Mrr domain-containing protein: worked problems in nanobody binding

Target: restriction endonuclease type IV Mrr domain-containing protein, from a Marinimicrobia bacterium.

Target sequence: MINRLIKIDPRKIGLSPRSEILSNAKLQYYIVKDRKSRIIMKDGHQILHQANIIRRRIPGVVITLATSAPVCRKTEAFLGKNGINILSLADLLA

Starting nanobody (VHH), numbered sequentially from its first residue: QVQLQESGGGLVQAGGSLRLSCAASAALSDFVYVGWYRQAPGKERAAAAAAYGEGYTNAADSVKGRFTISRDNAKNTVYLQMNSLKPEDTAVYYCAAVSQYSPEEFYWGQGTQVTVSS

This is the structural model for those sequences.
Amino acid sequence: MINRLIKIDPRKIGLSPRSEILSNAKLQYYIVKDRKSRIIMKDGHQILHQANIIRRRIPGVVITLATSAPVCRKTEAFLGKNGINILSLADLLA
Amino acid sequence: QVQLQESGGGLVQAGGSLRLSCAASAALSDFVYVGWYRQAPGKERAAAAAAYGEGYTNAADSVKGRFTISRDNAKNTVYLQMNSLKPEDTAVYYCAAVSQYSPEEFYWGQGTQVTVSS
């Protein structure tokens, strides 16, 4: 099975041009946060907002946060309760 | 490994209702996503309805207001209530899920046929 990733133009799905979105072209979309600073609750709310924009345009899409940053435990739980998986960016790109 | 088994498909007249069931081999709390897809003859599989996490649901525009996804956690079962059925709803309906433990895997049922006659 090929797990090739494609870049999605964020403007075409209603997101800021600064957003970095990858897809496996098989119903999985990845919101990419490649940074060193910890992902905290403020980021979690932003990520959920972005996920819901994608979900409205692509019913059935599954959203995963792909990040190189640590994620605080509270934010991890918040994202999970809202149906957003988390992967390390290194695991996604390997 | 998660197994999903759909049931409840069949032949129904236009305007009628049908409820599909999807029995899961794992607790529904294990899933970040559960949903229903359908594939009509000659078309690609497309989402019909989805539930994310503990409460957010959506449905494709073509079925919004007519199809409702729900769950019964005690029975590990996801439902699709289909009302005001139309001939264009004729398709094989698939249950799908994504586990929090295997986030890159979609699990699929084998499908159940729904045929809506005019």

Every structure and every binding outcome below is computed by a structural model, not measured; treat them as likely but unverified.

1. Problem: The baseline is the best design so far, here the starting nanobody. Is the N58I mutant, changed in CDR2, predicted to be worse at binding the target than the baseline? Solution: Yes, much worse, so the baseline stands. N58 uses its side chain to hydrogen-bond to the backbone of target R55. I58 has a nonpolar side chain that cannot make that bond, which probably contributes to the loss. The model finds no docked arrangement for this mutant that it can trust, so no new contacts can be read.

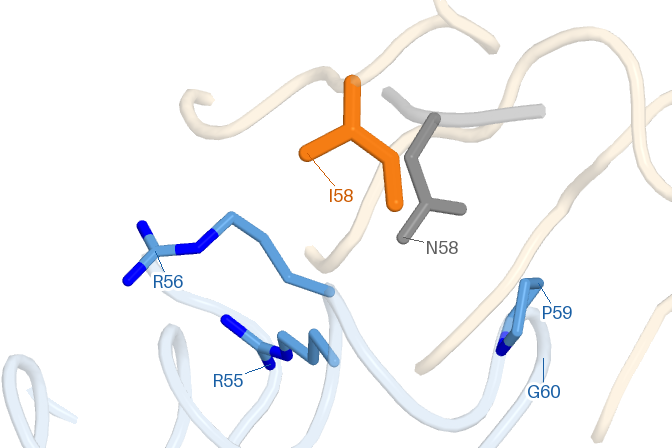
Close-up of N58I near target residues R55, R56, P59 and G60, with the old side chain in gray, the new one in orange and the target in blue. Throughout, dashed lines are the polar contacts of just the one model drawn; some don't hold up in repeat predictions, and the text doesn't count them.

2. Problem: Does G53S, in CDR2, make this nanobody a weaker predicted binder of the target? Solution: Yes, far weaker, and the baseline is kept. G53 only grazes target residues G80, K81, N82 and G83. Serine is a small addition, yet the model loses its confident placement of the nanobody. Perhaps there is little room for any side chain here, though without a reliable pose that remains a guess.

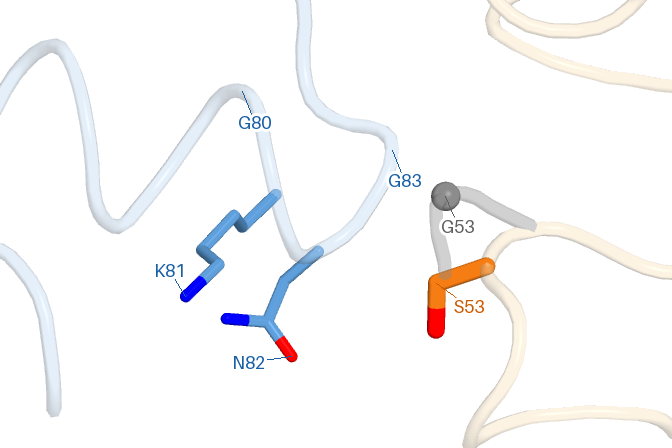
Close-up of G53S near target residues G80, K81, N82 and G83.

3. Problem: Does the four-swap mutant E54Y, S99Y, E104M and F106R, spanning CDR2 and CDR3, leave the predicted affinity intact? Solution: No, affinity is expected to drop, and the baseline is unchanged. In the baseline, E54 packs against target K81 and pairs with it backbone to backbone, S99 lightly touches N85, E104 packs on L87, and F106 packs on L27, Q28 and V62. None of these can be traced in the mutant, whose pose is unreliable. F106R puts a charge where an aromatic ring meets nonpolar L27 and V62, a plausible cost, but the four swaps cannot be separated.

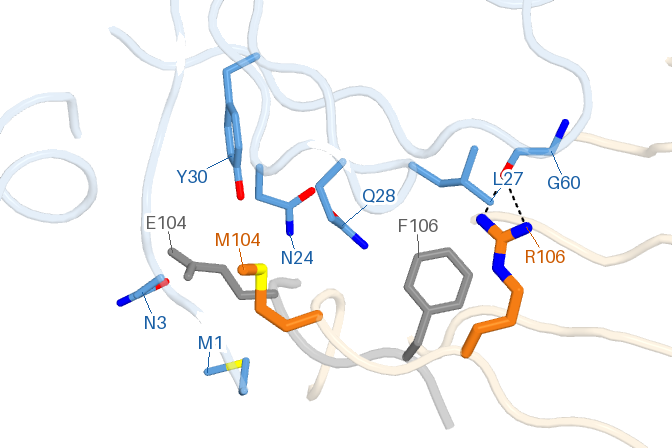
Close-up of F106R and E104M near target residues M1, N3, N24, L27, Q28, Y30 and G60.

4. Problem: What is the predicted net effect on binding when the baseline is altered in CDR3 to give the Y101G mutant? Solution: A net gain, so Y101G is carried forward as the new baseline. Y101 has no lasting contact with the target. G101 makes a hydrogen bond from its own backbone to target N85, and nearby P103 now also packs on T64. Losing a bulky side chain may let the loop settle closer to the target.

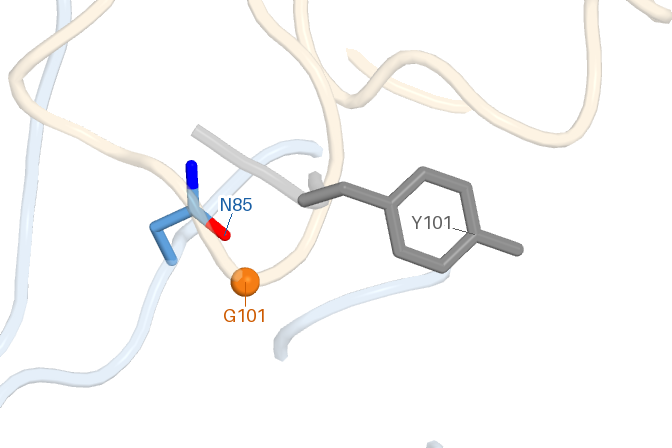
Close-up of Y101G near target residue N85.

5. Problem: Report the expected binding outcome of N58E, in CDR2, relative to the baseline. Solution: Likely impaired, and severely; the baseline remains. N58 hydrogen-bonds to the backbone of target R55 and packs on P59. E58 turns to R56 instead, packing on it and forming a salt bridge. Elsewhere, Y33 loses its hydrogen bond to the backbone of G60, and P103 no longer packs on L87. The new charge pairing apparently does not repay what is lost.

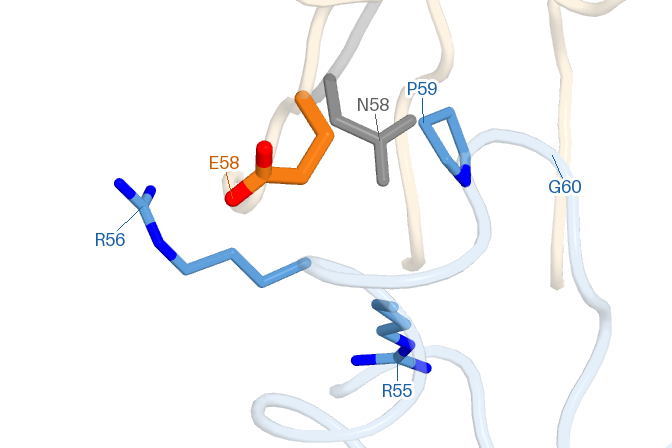
Close-up of N58E near target residues R55, R56, P59 and G60.

6. Problem: Any predicted binding penalty from Y33F, in CDR1? Solution: None; it is a large bonus, and Y33F joins the baseline. Y33 packs on target G60 and V62, and its side chain hydrogen-bonds to the backbone of G60. F33 keeps the packing but gives up the bond, while Y52 loses its hydrogen bond to the backbone of V61. The listed contacts only shrink, so they do not explain the gain. One possibility is that a less polar ring is better suited to sitting against V62.

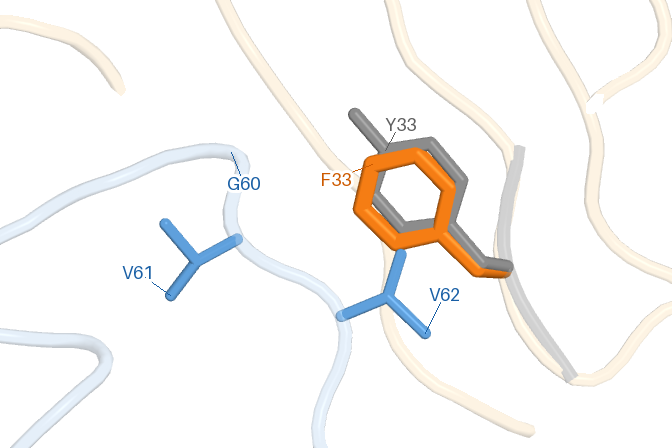
Close-up of Y33F near target residues G60, V61 and V62.

7. Problem: Is the S102E mutant, changed in CDR3, predicted to be worse at binding the target than the baseline? Solution: Yes, far worse, and the baseline holds. S102 and E102 alike make only passing contact with target N85, and A47 in the framework even gains packing on P59. Nothing in these contacts accounts for so large a loss.

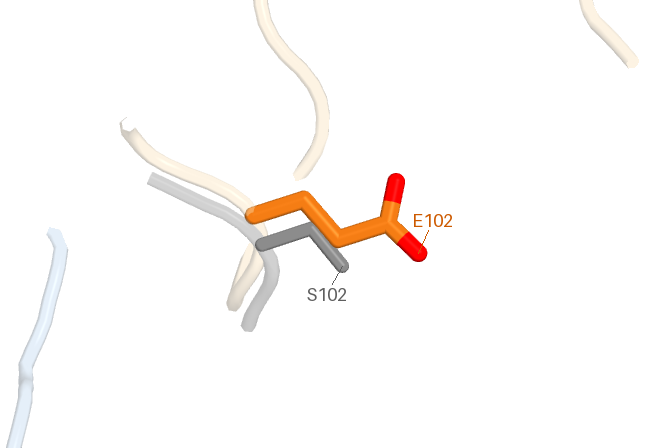
Close-up of S102E, with no target residue close enough to be drawn.

8. Problem: Does Q100S, in CDR3, make this nanobody a weaker predicted binder? Solution: No, binding is expected to be about unchanged, and the baseline is kept. Q100 lightly touches target G80 and N85; S100 touches only N85, just as lightly. Shortening a side chain that contributes so little would be expected to cost little.

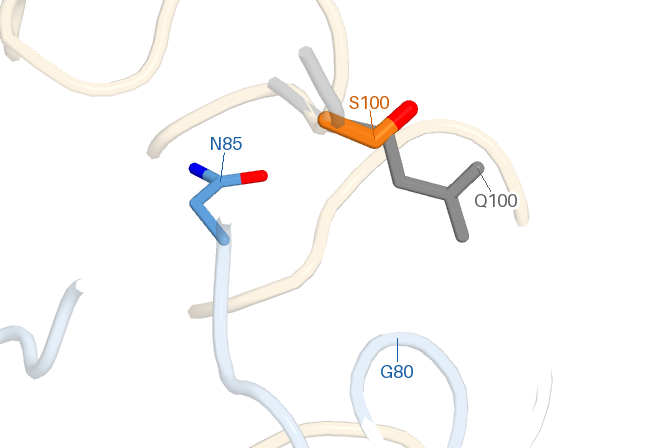
Close-up of Q100S near target residues G80 and N85.

9. Problem: Does the mutant combining V32F in CDR1 with S99Y, P103V and F106L in CDR3 leave the predicted affinity intact? Solution: No, affinity is expected to drop sharply, and the baseline stays. F32 keeps V32's packing on target N85 but not on G83. Y99 loses the backbone hydrogen bond that S99 makes to N85. V103 loses P103's backbone hydrogen bond to Q28 and its packing on T64 and N85, keeping only L87. L106 just brushes L27 and V62, where F106 packs on both and on Q28. Y52 gains packing on G60. The broad loss of contact fits the result, but no single swap can be blamed.

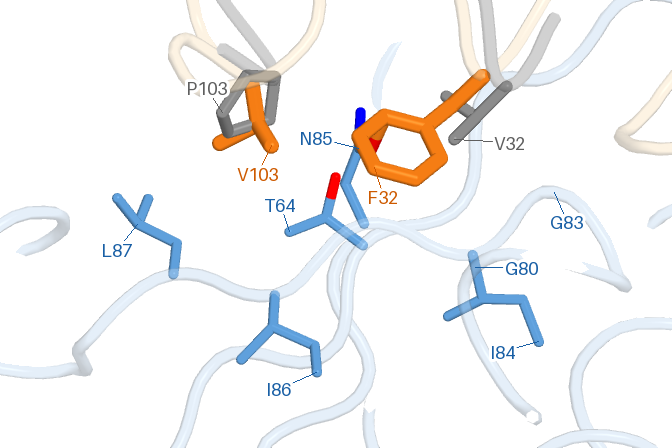
Close-up of P103V and V32F near target residues T64, G80, G83, I84, N85, I86 and L87.

10. Problem: What is the predicted net effect on binding when the baseline is altered in CDR2 to give the Y52V mutant? Solution: A large net loss; the baseline is retained. Y52 packs on target R55, and its side chain hydrogen-bonds to the backbone of G60. Valine is smaller, has no aromatic ring and cannot make that bond, which probably explains much of the damage. The mutant has no dependable pose to inspect.

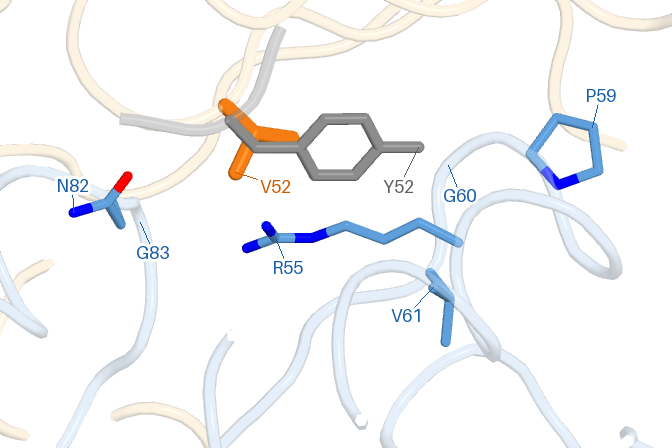
Close-up of Y52V near target residues R55, P59, G60, V61, N82 and G83.

11. Problem: Report the expected binding outcome of P103H, in CDR3, relative to the baseline. Solution: Likely impaired, so the baseline does not change. P103 makes a backbone hydrogen bond to target Q28 and packs on T64, N85 and L87. H103 retains only a faint touch on N85. Y52 gains packing on V61 and a hydrogen bond to its backbone, but this does not appear to compensate. A more polar side chain may be a poor match for nonpolar L87.

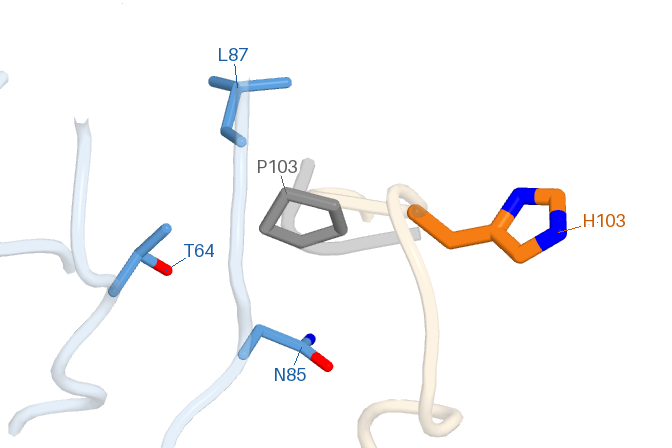
Close-up of P103H near target residues T64, N85 and L87.

12. Problem: Any predicted binding penalty from V32I in CDR1 together with S99R, Q100S and S102E in CDR3? Solution: None; it is a bonus, and all four swaps enter the baseline. I32 keeps V32's packing on target G83 and N85 and adds G80, as its slightly larger nonpolar side chain might allow. R99 keeps the backbone hydrogen bond that S99 makes to N85. S100 and E102 still only skim N85, with Q100's light touch on G80 gone. The gain belongs to the group; S102E, so costly alone, is tolerated in this company.

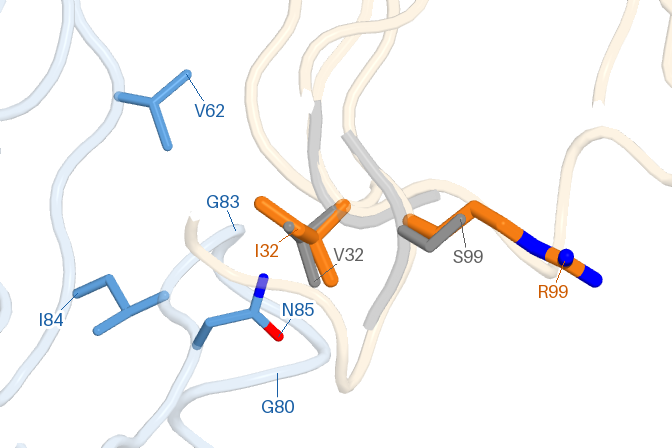
Close-up of V32I and S99R near target residues V62, G80, G83, I84 and N85.

13. Problem: Is the Y52W mutant, changed in CDR2, predicted to be worse at binding the target than the baseline? Solution: No, it is about equivalent, and the baseline is left as it is. W52 still packs on target R55, and its side chain hydrogen-bonds to the backbone of V61 rather than G60. N58 loses its packing on P59, and V98 its packing on V62. Both side chains are aromatic and able to hydrogen-bond, which may be why the exchange is tolerated.

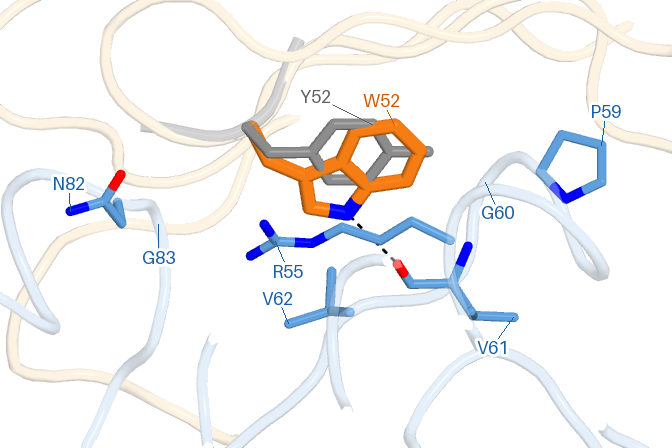
Close-up of Y52W near target residues R55, P59, G60, V61, V62, N82 and G83.

14. Problem: Does the mutant with I32A in CDR1, Y56T and N58A in CDR2, and G101E in CDR3 make this nanobody a weaker predicted binder? Solution: Yes, far weaker, and the baseline stands. A32 packs only on target G83, where I32 also reaches G80 and N85. T56 merely grazes N52, R55 and N82, whereas Y56 packs on R55. A58 loses N58's hydrogen bond to the backbone of R55 and its packing on P59. E101 loses G101's backbone hydrogen bond to N85, and R99 loses its own. P103 and F106 also let go of L87 and Q28, while A47 gains packing on P59 and Y52 a hydrogen bond to the backbone of V61. Smaller side chains probably hurt, but the shares are unknown.

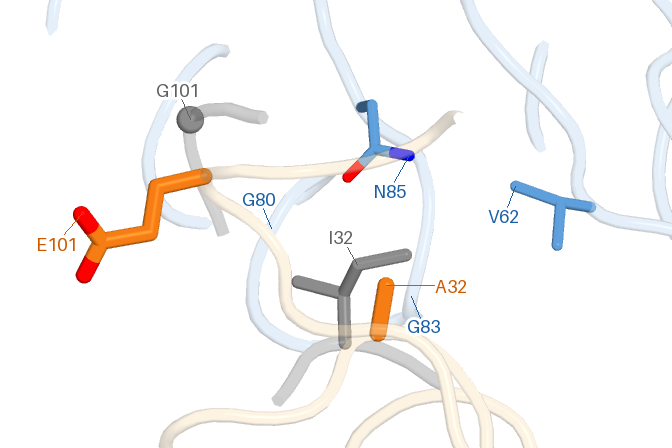
Close-up of I32A and G101E near target residues V62, G80, G83 and N85.

15. Problem: Does E102Y, in CDR3, leave the predicted affinity intact? Solution: Yes, roughly intact, and the baseline is kept. E102 and Y102 both make only glancing contact with target N85. Exchanging a charged side chain for an aromatic one changes little, perhaps because neither leans on the target.

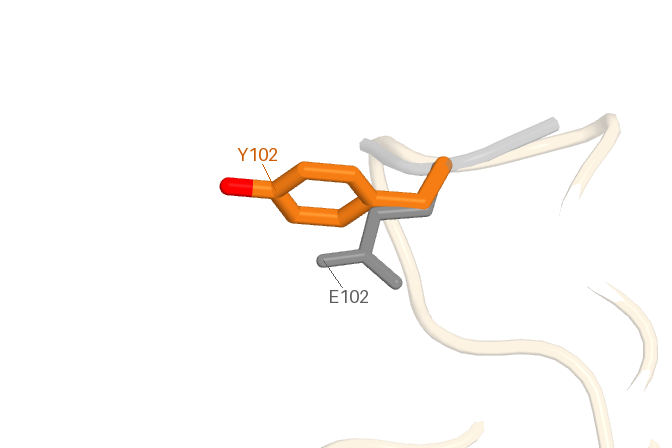
Close-up of E102Y, with no target residue close enough to be drawn.

16. Problem: What is the predicted net effect on binding when the baseline is altered to give the mutant with Y52E, E54Y and Y56R in CDR2 and G101R in CDR3? Solution: A large net loss; the baseline survives. At stake are Y52's packing on target R55 and hydrogen bond to the backbone of G60, E54's packing and backbone pairing with K81, Y56's packing on R55, and G101's backbone hydrogen bond to N85. No trustworthy pose shows what replaces them. Y56R sets a positive charge where the partner is also positive, a likely problem, but the swaps are not isolated.

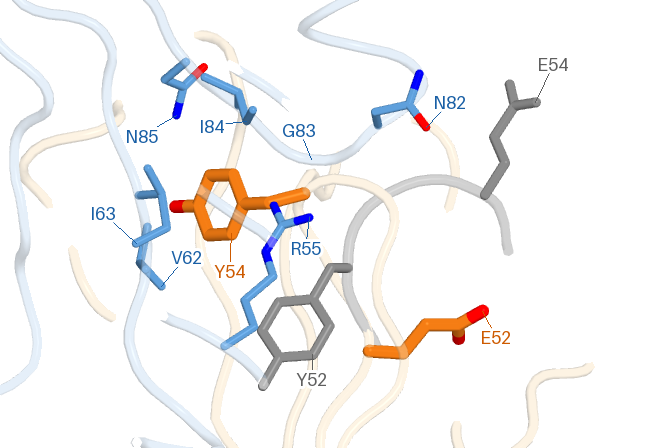
Close-up of Y52E and E54Y, laid onto the earlier design's pose, near target residues R55, V62, I63, N82, G83, I84 and N85.

17. Problem: Report the expected binding outcome of A50G and G53L in CDR2 with P103Q and F106T in CDR3, relative to the baseline. Solution: Likely impaired, by a wide margin, so the baseline stays. A50 lightly touches target G60, and G53 lightly touches G80, K81, N82 and G83. P103 packs on T64, N85 and L87 and makes a backbone hydrogen bond to Q28; F106 packs on L27, Q28 and V62. The mutant's pose is too uncertain to follow any of them. Replacing P103 and F106 with more polar side chains may weaken nonpolar packing, though the loss cannot be divided among the swaps.

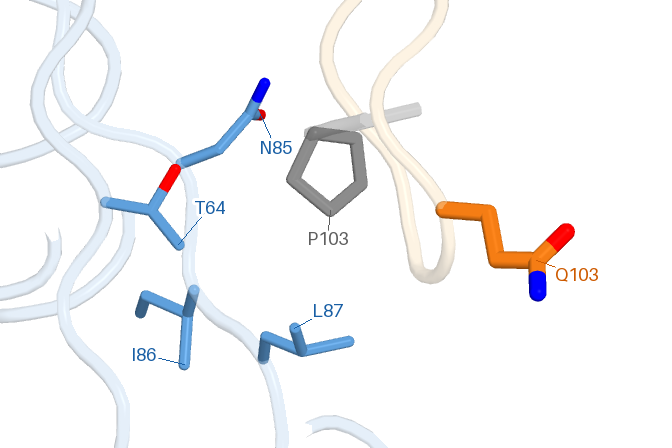
Close-up of P103Q, laid onto the earlier design's pose, near target residues T64, N85, I86 and L87.

18. Problem: Any predicted binding penalty from Y52L, in CDR2? Solution: Yes, a heavy one, and the baseline remains. Y52 packs on target R55 and hydrogen-bonds through its side chain to the backbone of G60. Leucine is nonpolar and bulkier than valine, but has neither an aromatic ring nor a hydrogen-bonding group, so bulk alone seems insufficient. Again the model offers no firm pose.

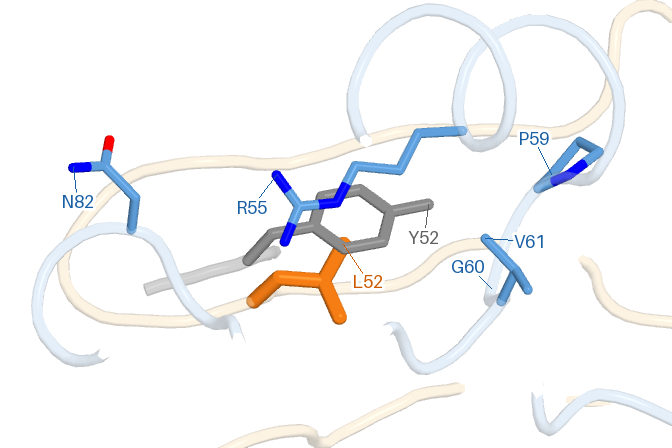
Close-up of Y52L near target residues R55, P59, G60, V61 and N82.

19. Problem: Is the N58S mutant, changed in CDR2, predicted to be worse at binding the target than the baseline? Solution: Yes, it is worse, and the baseline is unchanged. N58 hydrogen-bonds to the backbone of target R55 and packs on P59; S58 only skims R55, P59 and G60. A47 gains packing on P59 and Y52 a hydrogen bond to the backbone of V61, without making up the difference. Serine is polar but shorter, which may be why it falls short.

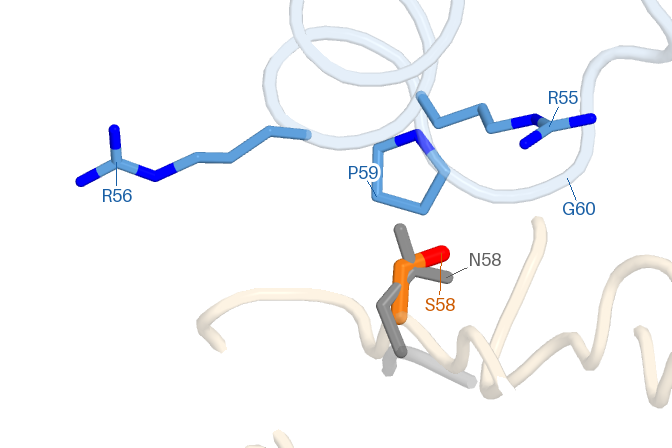
Close-up of N58S near target residues R55, R56, P59 and G60.

The last baseline is the best design overall, predicted to bind far better than the starting nanobody. It carries V32I, Y33F, S99R, Q100S, Y101G and S102E.

Final sequence: QVQLQESGGGLVQAGGSLRLSCAASAALSDFIFVGWYRQAPGKERAAAAAAYGEGYTNAADSVKGRFTISRDNAKNTVYLQMNSLKPEDTAVYYCAAVRSGEPEEFYWGQGTQVTVSS

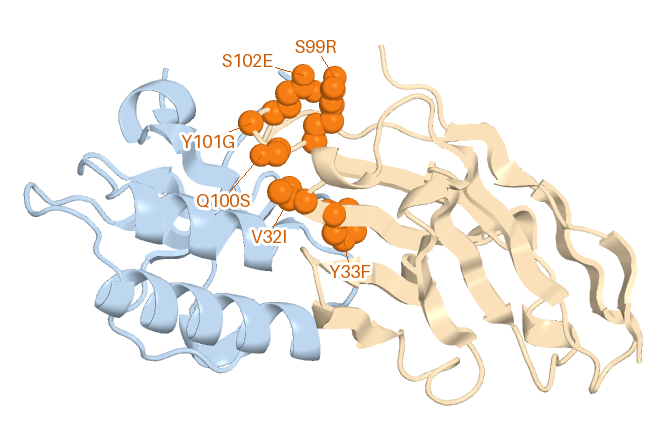
The whole final complex, with the target in pale blue, the nanobody in pale orange and the side chains that differ from the start as orange spheres.

What this target wants from a binder

In CDR2, the predictions favor an aromatic side chain that can hydrogen-bond at position 52, facing target R55 and the backbone of G60 or V61. Tyrosine and tryptophan serve about equally; valine and leucine fail badly. Position 58 favors asparagine, which reaches the backbone of R55: isoleucine and glutamate cost much, serine less, and alanine appears only in a failing group. G53 is best left alone, since even serine is costly. E54 and Y56 are worth keeping for their contacts with K81 and R55, though their replacements are tested only in groups.

In CDR1, phenylalanine at 33 is strongly favored beside G60 and V62. Isoleucine at 32 belongs to a successful group and packs on G80, G83 and N85; its own share is unproven.

In CDR3, glycine at 101 is favored, with its backbone bonded to N85; glutamate and arginine there occur only in failing groups. P103 should stay, as histidine weakens predicted binding, and F106 probably should too, for its nonpolar contact with L27 and V62. Positions 100 and 102 touch the target lightly, but 102 depends on its surroundings: glutamate is harmful alone and accepted alongside V32I, S99R and Q100S.

Overall, the predictions favor aromatic and nonpolar packing combined with hydrogen bonds to the target's backbone. They advise against trading N58's bond for a salt bridge to R56, trimming Y52, or adding a side chain at G53.